The target is a DUF1905 domain-containing protein from Rheinheimera, possibly a single domain of it: MAQSFAVRFDANLWLVPGKGGWHMLNLPLQLSAELKDKFSQQIAGWGRIRVKVQIADQHWQTSLFRDDSASVFMLPVKARVRRNLKLEVGALCQVQLTLPER

The starting binder is a nanobody, numbered sequentially along its chain: QVQLQESGGGLVQPGGSLRLSCAASGDTDDIAIMGWYRQSPGKQRELVATIFLLLGKKHVYSVKGRFTISRENAKNAWYLQMNSLKPEDTGVYYCHAVGLFDPDSWGQGTQVTVSS

Predicted complex (target, then binder):
Amino acid sequence: MAQSFAVRFDANLWLVPGKGGWHMLNLPLQLSAELKDKFSQQIAGWGRIRVKVQIADQHWQTSLFRDDSASVFMLPVKARVRRNLKLEVGALCQVQLTLPER
Amino acid sequence: QVQLQESGGGLVQPGGSLRLSCAASGDTDDIAIMGWYRQSPGKQRELVATIFLLLGKKHVYSVKGRFTISRENAKNAWYLQMNSLKPEDTGVYYCHAVGLFDPDSWGQGTQVTVSS
Repeated sequence: MAQSFAVRFDANLWLVPGKGGWHMLNLPLQLSAELKDKFSQQIAGWGRIRVKVQIADQHWQTSLFRDDSASVFMLPVKARVRRNLKLEVGALCQVQLTLPER
Repeated sequence: QVQLQESGGGLVQPGGSLRLSCAASGDTDDIAIMGWYRQSPGKQRELVATIFLLLGKKHVYSVKGRFTISRENAKNAWYLQMNSLKPEDTGVYYCHAVGLFDPDSWGQGTQVTVSS
């Protein structure tokens, strides 16, 4: 029987330069390394892990993104969540992720 | 939401080539992964090729050296060039997109048949 597990971290919201207005939260370096090891064969070279996210009262599903040259996973925060929580660039977010079992 | 439409499939002889096209519409600015899958008769849908775009980096992956995925400068279309086609390449080819925030998007599929 597969089980999910949860992790928590804090991160500051940042804006990816360029078009699109992508807002991201970086997972801490150590947590990113642990997830890379745990999911290494499932990522198959393009670094995507499907997650459920909670910040305050907002819950949604998205993916963690990492390419093979990056040291950390990044978590996108969609516009609806940012509006509902009034998040601006630089805001500190307390994040809970629920990840699939391997 | 992103809507995807494939074109370019058809009947081709062994050794021939085909170029599949995928046109994307809707919320295309959020696409981070674009690609192609195929489903051969009696088999599960499998990855053929993918492009991963993040932070100005472009990573291209293809399962077979005979197949090349490419993208126009616009974000709205990508292609699969298939060379040296074999009967085993017969199947339905689906374009695929992953947005940062939305579920995966799939096209309706285009039939490729490699037969003499």

The target site spans strands and loops. It offers aromatic and greasy side chains, including Val16, Trp22, Met24, Trp46, Phe65, Met74 and Pro76, alongside the positively charged Arg48, Arg50 and Lys78. All structures and binding effects here are computed, not measured. Each round makes one or more swaps in the baseline, the best binder so far. The starting binder has no reliable modelled pose, so its contacts are unknown.

Round 1 tries Val98Phe, replacing a small branched side chain in the binder's CDR3 with an aromatic ring. Under this swap, predicted binding is worse. The pose remains uncertain, so no contact explains the loss.

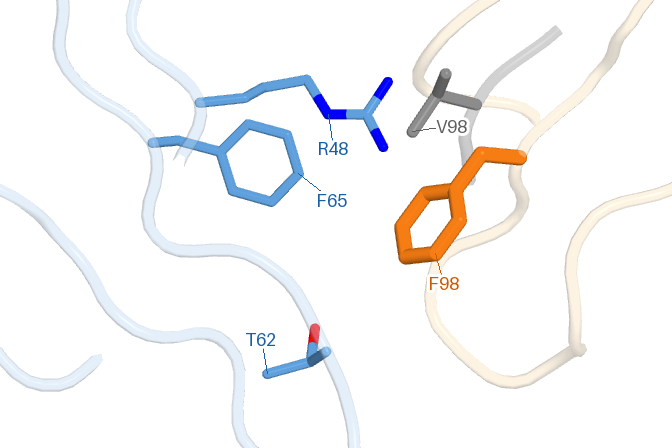
Val98Phe, with the old side chain gray, the new one orange, and target residues Arg48, Thr62 and Phe65 blue. These views use one predicted model apiece and draw its polar contacts as dashes; the text counts only contacts that most of the models share.

Round 2 pairs Phe101Ile with Asp102Thr, removing a ring and a negative charge from CDR3. The variant is predicted to bind less strongly. Neither swap can be blamed individually.

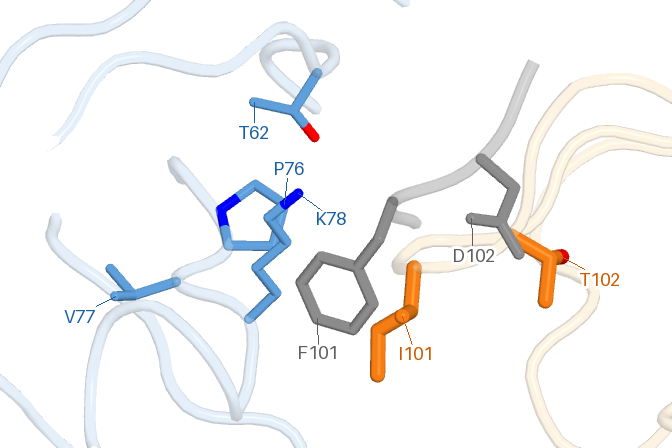
Phe101Ile and Asp102Thr, with target Thr62, Pro76, Val77 and Lys78.

Round 3 tries Asp104Glu, lengthening an acidic CDR3 side chain by one carbon. The prediction is essentially no change from the baseline, perhaps because the charge is preserved.

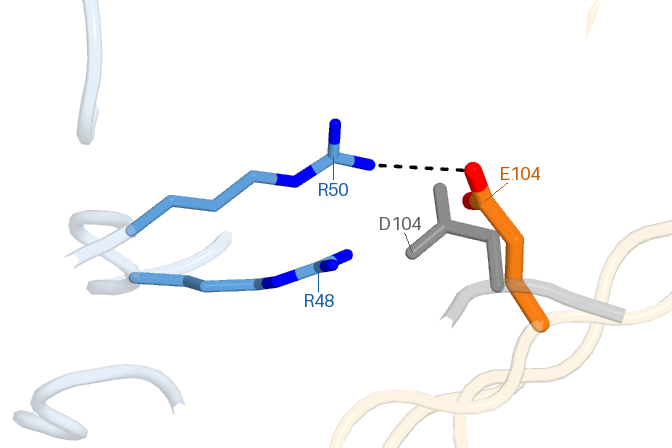
Asp104Glu, with target Arg48 and Arg50.

Round 4 combines Ala32Tyr in CDR1 with Gly99Glu in CDR3, enlarging two very small residues. Carrying both, the binder is expected to bind much like the baseline. It still finds no definite place on the target.

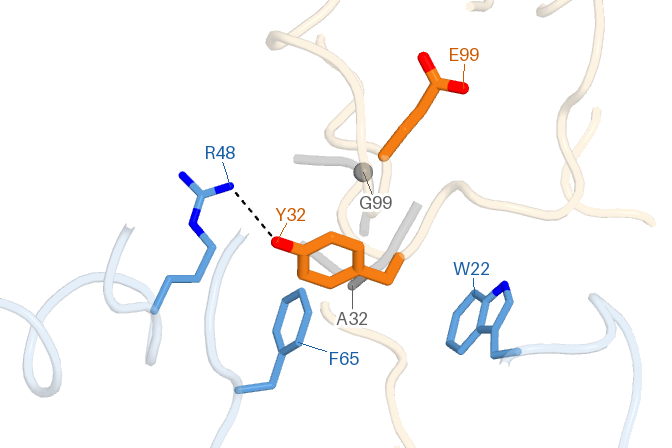
Ala32Tyr and Gly99Glu, with target Trp22, Arg48 and Phe65.

Round 5 tries Ala32His, exchanging a methyl group for a polar ring. On the modelled evidence, this is a loss for binding. Bulk alone is a doubtful explanation, since the larger tyrosine was tolerated alongside Gly99Glu.

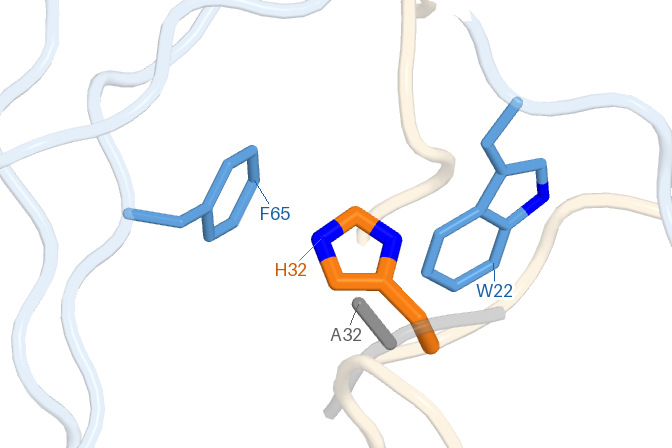
Ala32His, with target Trp22 and Phe65.

Round 6 makes Phe101Ser, trading the CDR3 ring for a small hydroxyl-bearing side chain. Predicted binding is about the same, suggesting that the ring contributes little in this background.

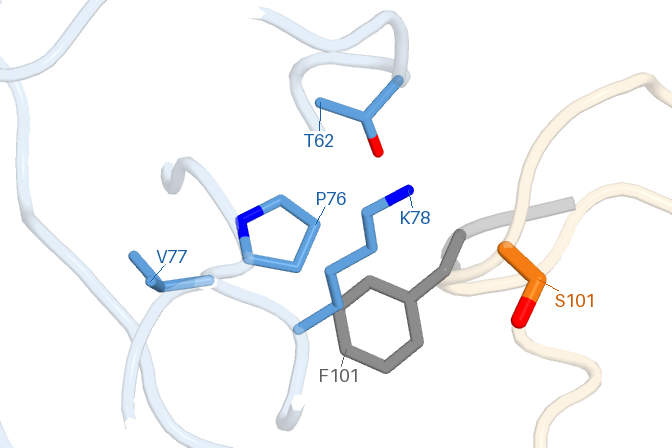
Phe101Ser, with target Thr62, Pro76, Val77 and Lys78.

Round 7 joins Leu54Ile in CDR2 with Val98Leu in CDR3. The variant is expected to bind about as strongly as the baseline. Both positions stay aliphatic, which may be why little changes.

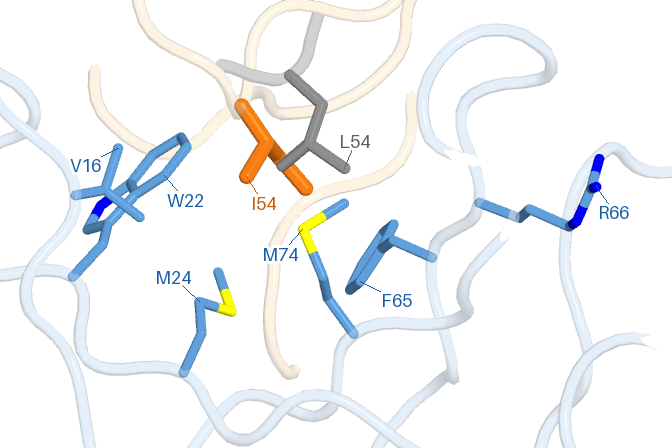
Leu54Ile, with target Val16, Trp22, Met24, Phe65, Arg66 and Met74.

Round 8 introduces Leu54Arg and Phe101Lys, turning two hydrophobic residues positive. The computed result is a regression from the baseline. Repulsion from the site's own positive charges is plausible, but there is no trustworthy pose to confirm it.

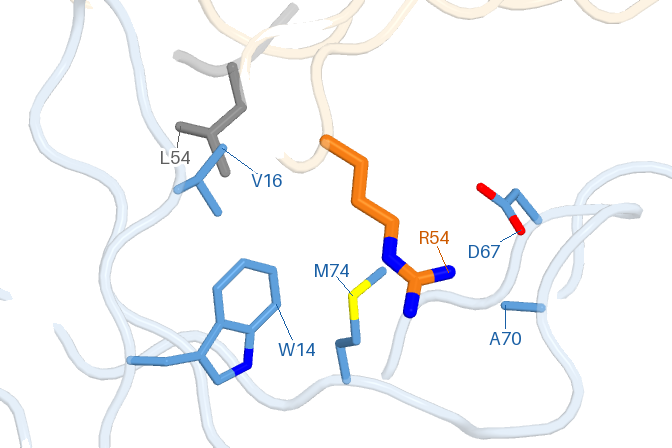
Leu54Arg, with the old binder laid onto the new pose, and target Trp14, Val16, Asp67, Ala70 and Met74.

Round 9 tries Leu100Ala with Asp104Asn, trimming one CDR3 side chain and neutralizing another. With these swaps, the binder is predicted to bind worse. Lost greasy surface, lost charge or both could be responsible.

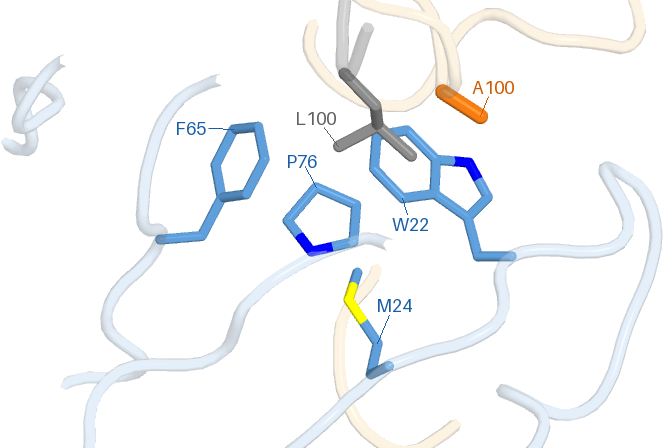
Leu100Ala, with target Trp22, Met24, Phe65 and Pro76.

Round 10 makes Asp29Val, replacing an acid in CDR1 with a hydrophobic side chain. The swap appears neutral for predicted binding, so this particular charge seems dispensable.

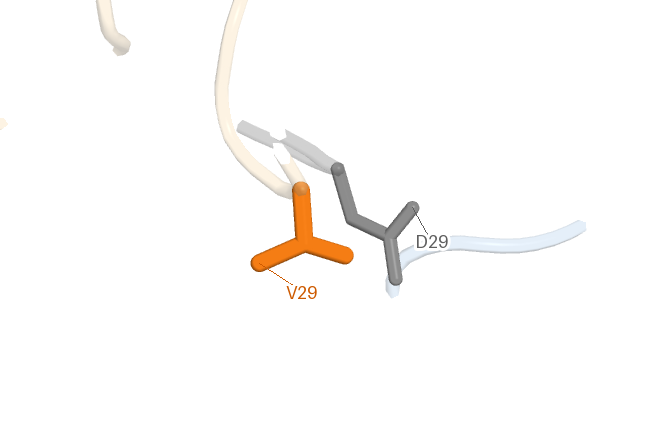
Asp29Val, with no target residue close enough to draw.

Round 11 tries Asp104Trp, substituting a large ring system for the CDR3 acid. Modelled binding is worse. Since glutamate was tolerated here, the position may prefer a negative charge, although bulk could also matter.

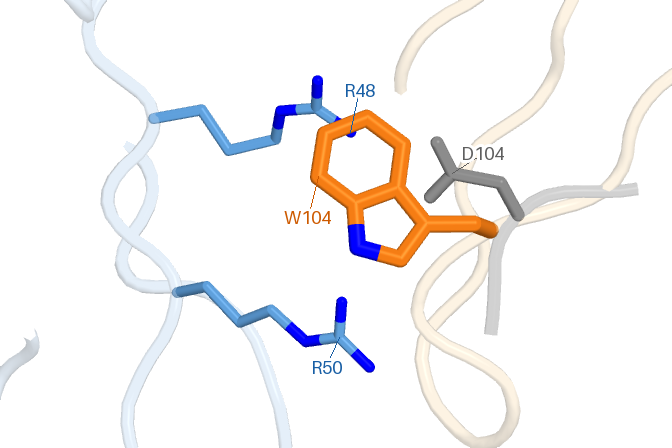
Asp104Trp, with target Arg48 and Arg50.

Round 12 combines Asp104Trp with Leu54Val, which shortens the CDR2 side chain. This variant is predicted to bind less strongly than the baseline. The tryptophan was unfavorable alone, so the result says little about valine.

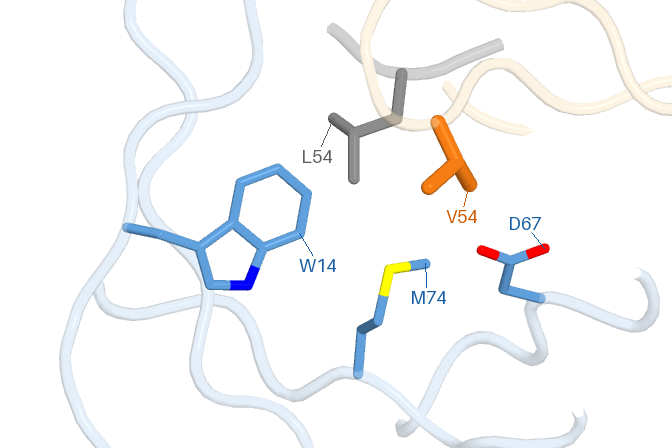
Leu54Val, with the old binder laid onto the new pose, and target Trp14, Asp67 and Met74.

Round 13 pairs Gly99Asp with Asp102Glu, adding one acid to CDR3 and lengthening another. Neither original residue has a known contact. The prediction is a large improvement, and the variant becomes the baseline.

A credible pose now emerges, yet the binder's Asp99 only grazes target Phe65, and Glu102 only brushes target Arg50. Such light contacts do not explain the gain. The pair may favor a loop shape that fits the site, but neither swap is tested alone. Added negative charge is unlikely to be the whole answer, since round 4 also put an acid at position 99.

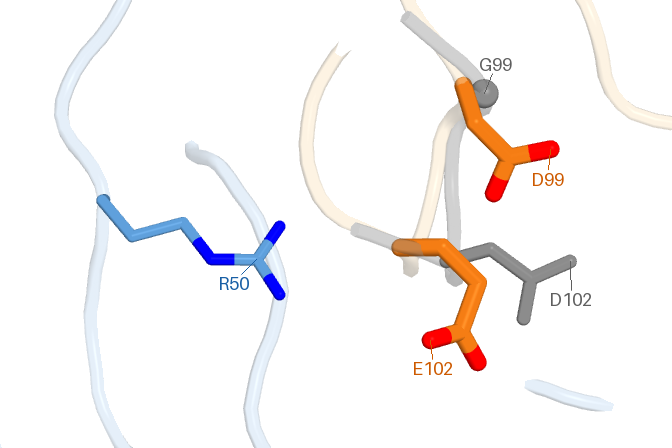
Gly99Asp and Asp102Glu, with target Arg50.

Round 14 tries Phe52Asp in CDR2, where the phenylalanine rests against target Trp46 and Asp67. Carrying this swap, the binder is predicted to bind better, and the variant becomes the baseline.

Asp52 makes no lasting contact with the target, but the neighboring binder leucines change partners. Leu53 gains target Trp22, Leu54 moves from Trp22 to Val16, and Leu55 leaves Trp14 and Met74 for Asp67. Removing the ring may let the loop settle more favorably against the hydrophobic surface.

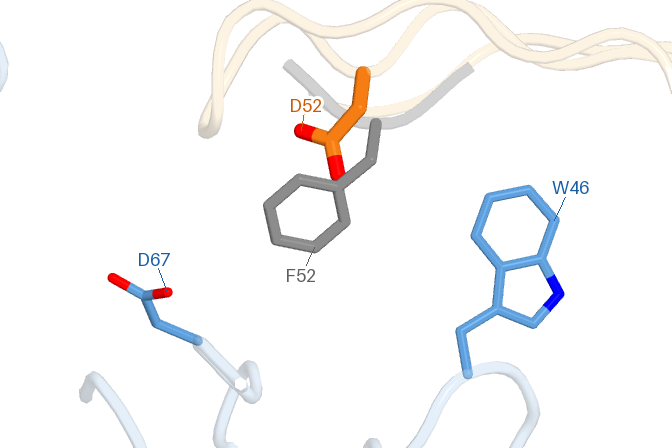
Phe52Asp, with target Trp46 and Asp67.

Round 15 combines Thr50Val in CDR2 with Leu100Tyr in CDR3. Thr50 has no persistent target contact, whereas Leu100 nestles against target Trp22, Met24, Phe65 and Pro76, with a backbone hydrogen bond to Thr62. In the model, the pair is a large loss for predicted binding.

Val50 picks up target Trp46 and Tyr100 keeps all the leucine's partners, but the binder's Ala32 loses target Trp22. The larger, more polar tyrosine may fit poorly and disturb nearby packing, though the valine could equally be at fault.

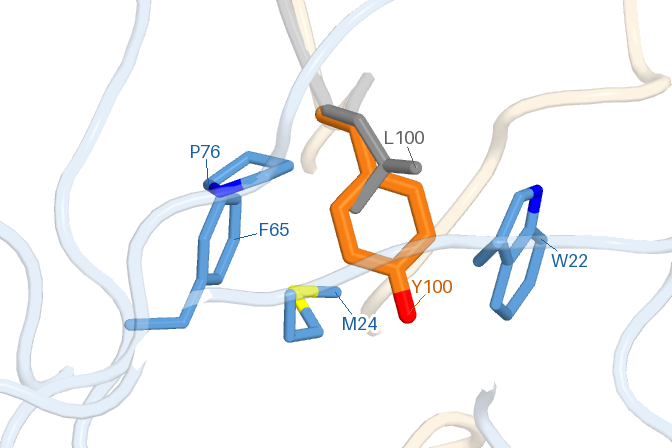
Leu100Tyr, with target Trp22, Met24, Phe65 and Pro76.

Round 16 tries Leu100Val alone, shortening the side chain that lies among those same four hydrophobic target residues. Under this swap, predicted binding is worse.

Val100 retains Trp22, Pro76 and the backbone bond to Thr62, but no longer reaches Met24 or Phe65. The binder's Leu54 also slips from target Val16 back to Trp22. Leucine probably fills this space better, a reading consistent with the losses in the paired alanine and tyrosine variants.

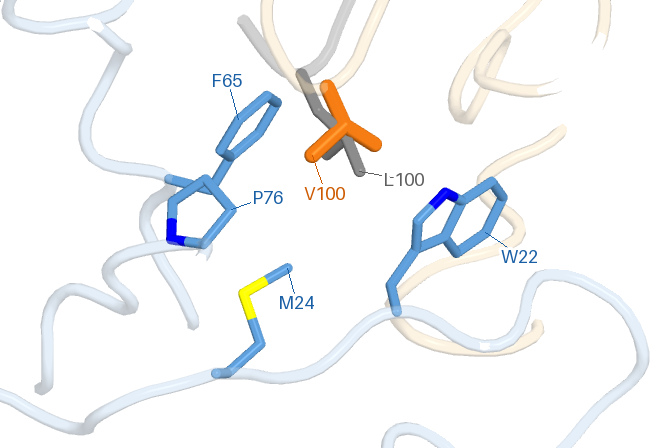
Leu100Val, with target Trp22, Met24, Phe65 and Pro76.

The best design overall comes from round 14 and carries Phe52Asp, Gly99Asp and Asp102Glu: QVQLQESGGGLVQPGGSLRLSCAASGDTDDIAIMGWYRQSPGKQRELVATIDLLLGKKHVYSVKGRFTISRENAKNAWYLQMNSLKPEDTGVYYCHAVDLFEPDSWGQGTQVTVSS

It is predicted to bind far better than the starting nanobody, with moderate confidence in the modelled interface.

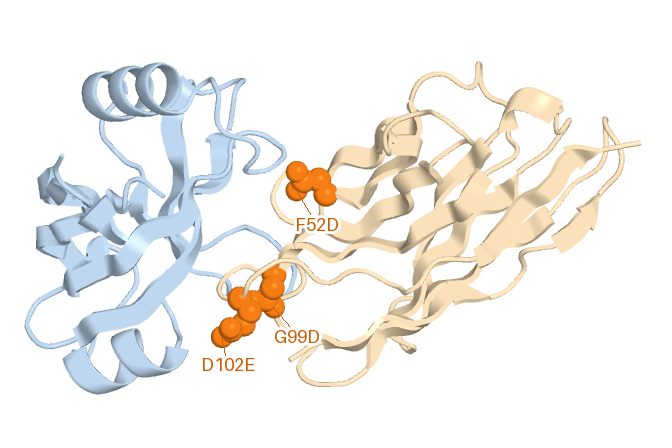
The whole final complex, with the target pale blue, the binder pale orange, and side chains that differ from the start as orange spheres.

For this target, the predictions favor aliphatic side chains spread across the hydrophobic patch. The binder's Leu100 sits among target Trp22, Met24, Phe65 and Pro76, while Leu54 covers Val16, Met24, Phe65 and Met74. Binder Ala32 and Leu53 lean on target Trp22, to which Asp30 makes a hydrogen bond. Binder Val98 meets target Arg48 and Phe65, Leu55 meets Asp67, and the framework's Tyr37 and Leu47 cover Trp46.

At the positively charged part of the site, the predictions favor an acid at binder position 104, where aspartate forms a salt bridge with target Arg48. The binder's Phe101 makes a backbone hydrogen bond to target Arg50 and lies against Pro76, Val77 and Lys78, although the need for its ring is unproven. Asp99 with Glu102, and Asp52, are worth keeping despite little direct contact, perhaps because they shape the loops.

The clearest things to avoid are shortening Leu100, restoring phenylalanine at 52, and combining Val50 with Tyr100. More tentatively, because they were tried without a reliable pose, the predictions also disfavor phenylalanine at 98, histidine at 32, tryptophan at 104, and positive charges placed together at 54 and 101.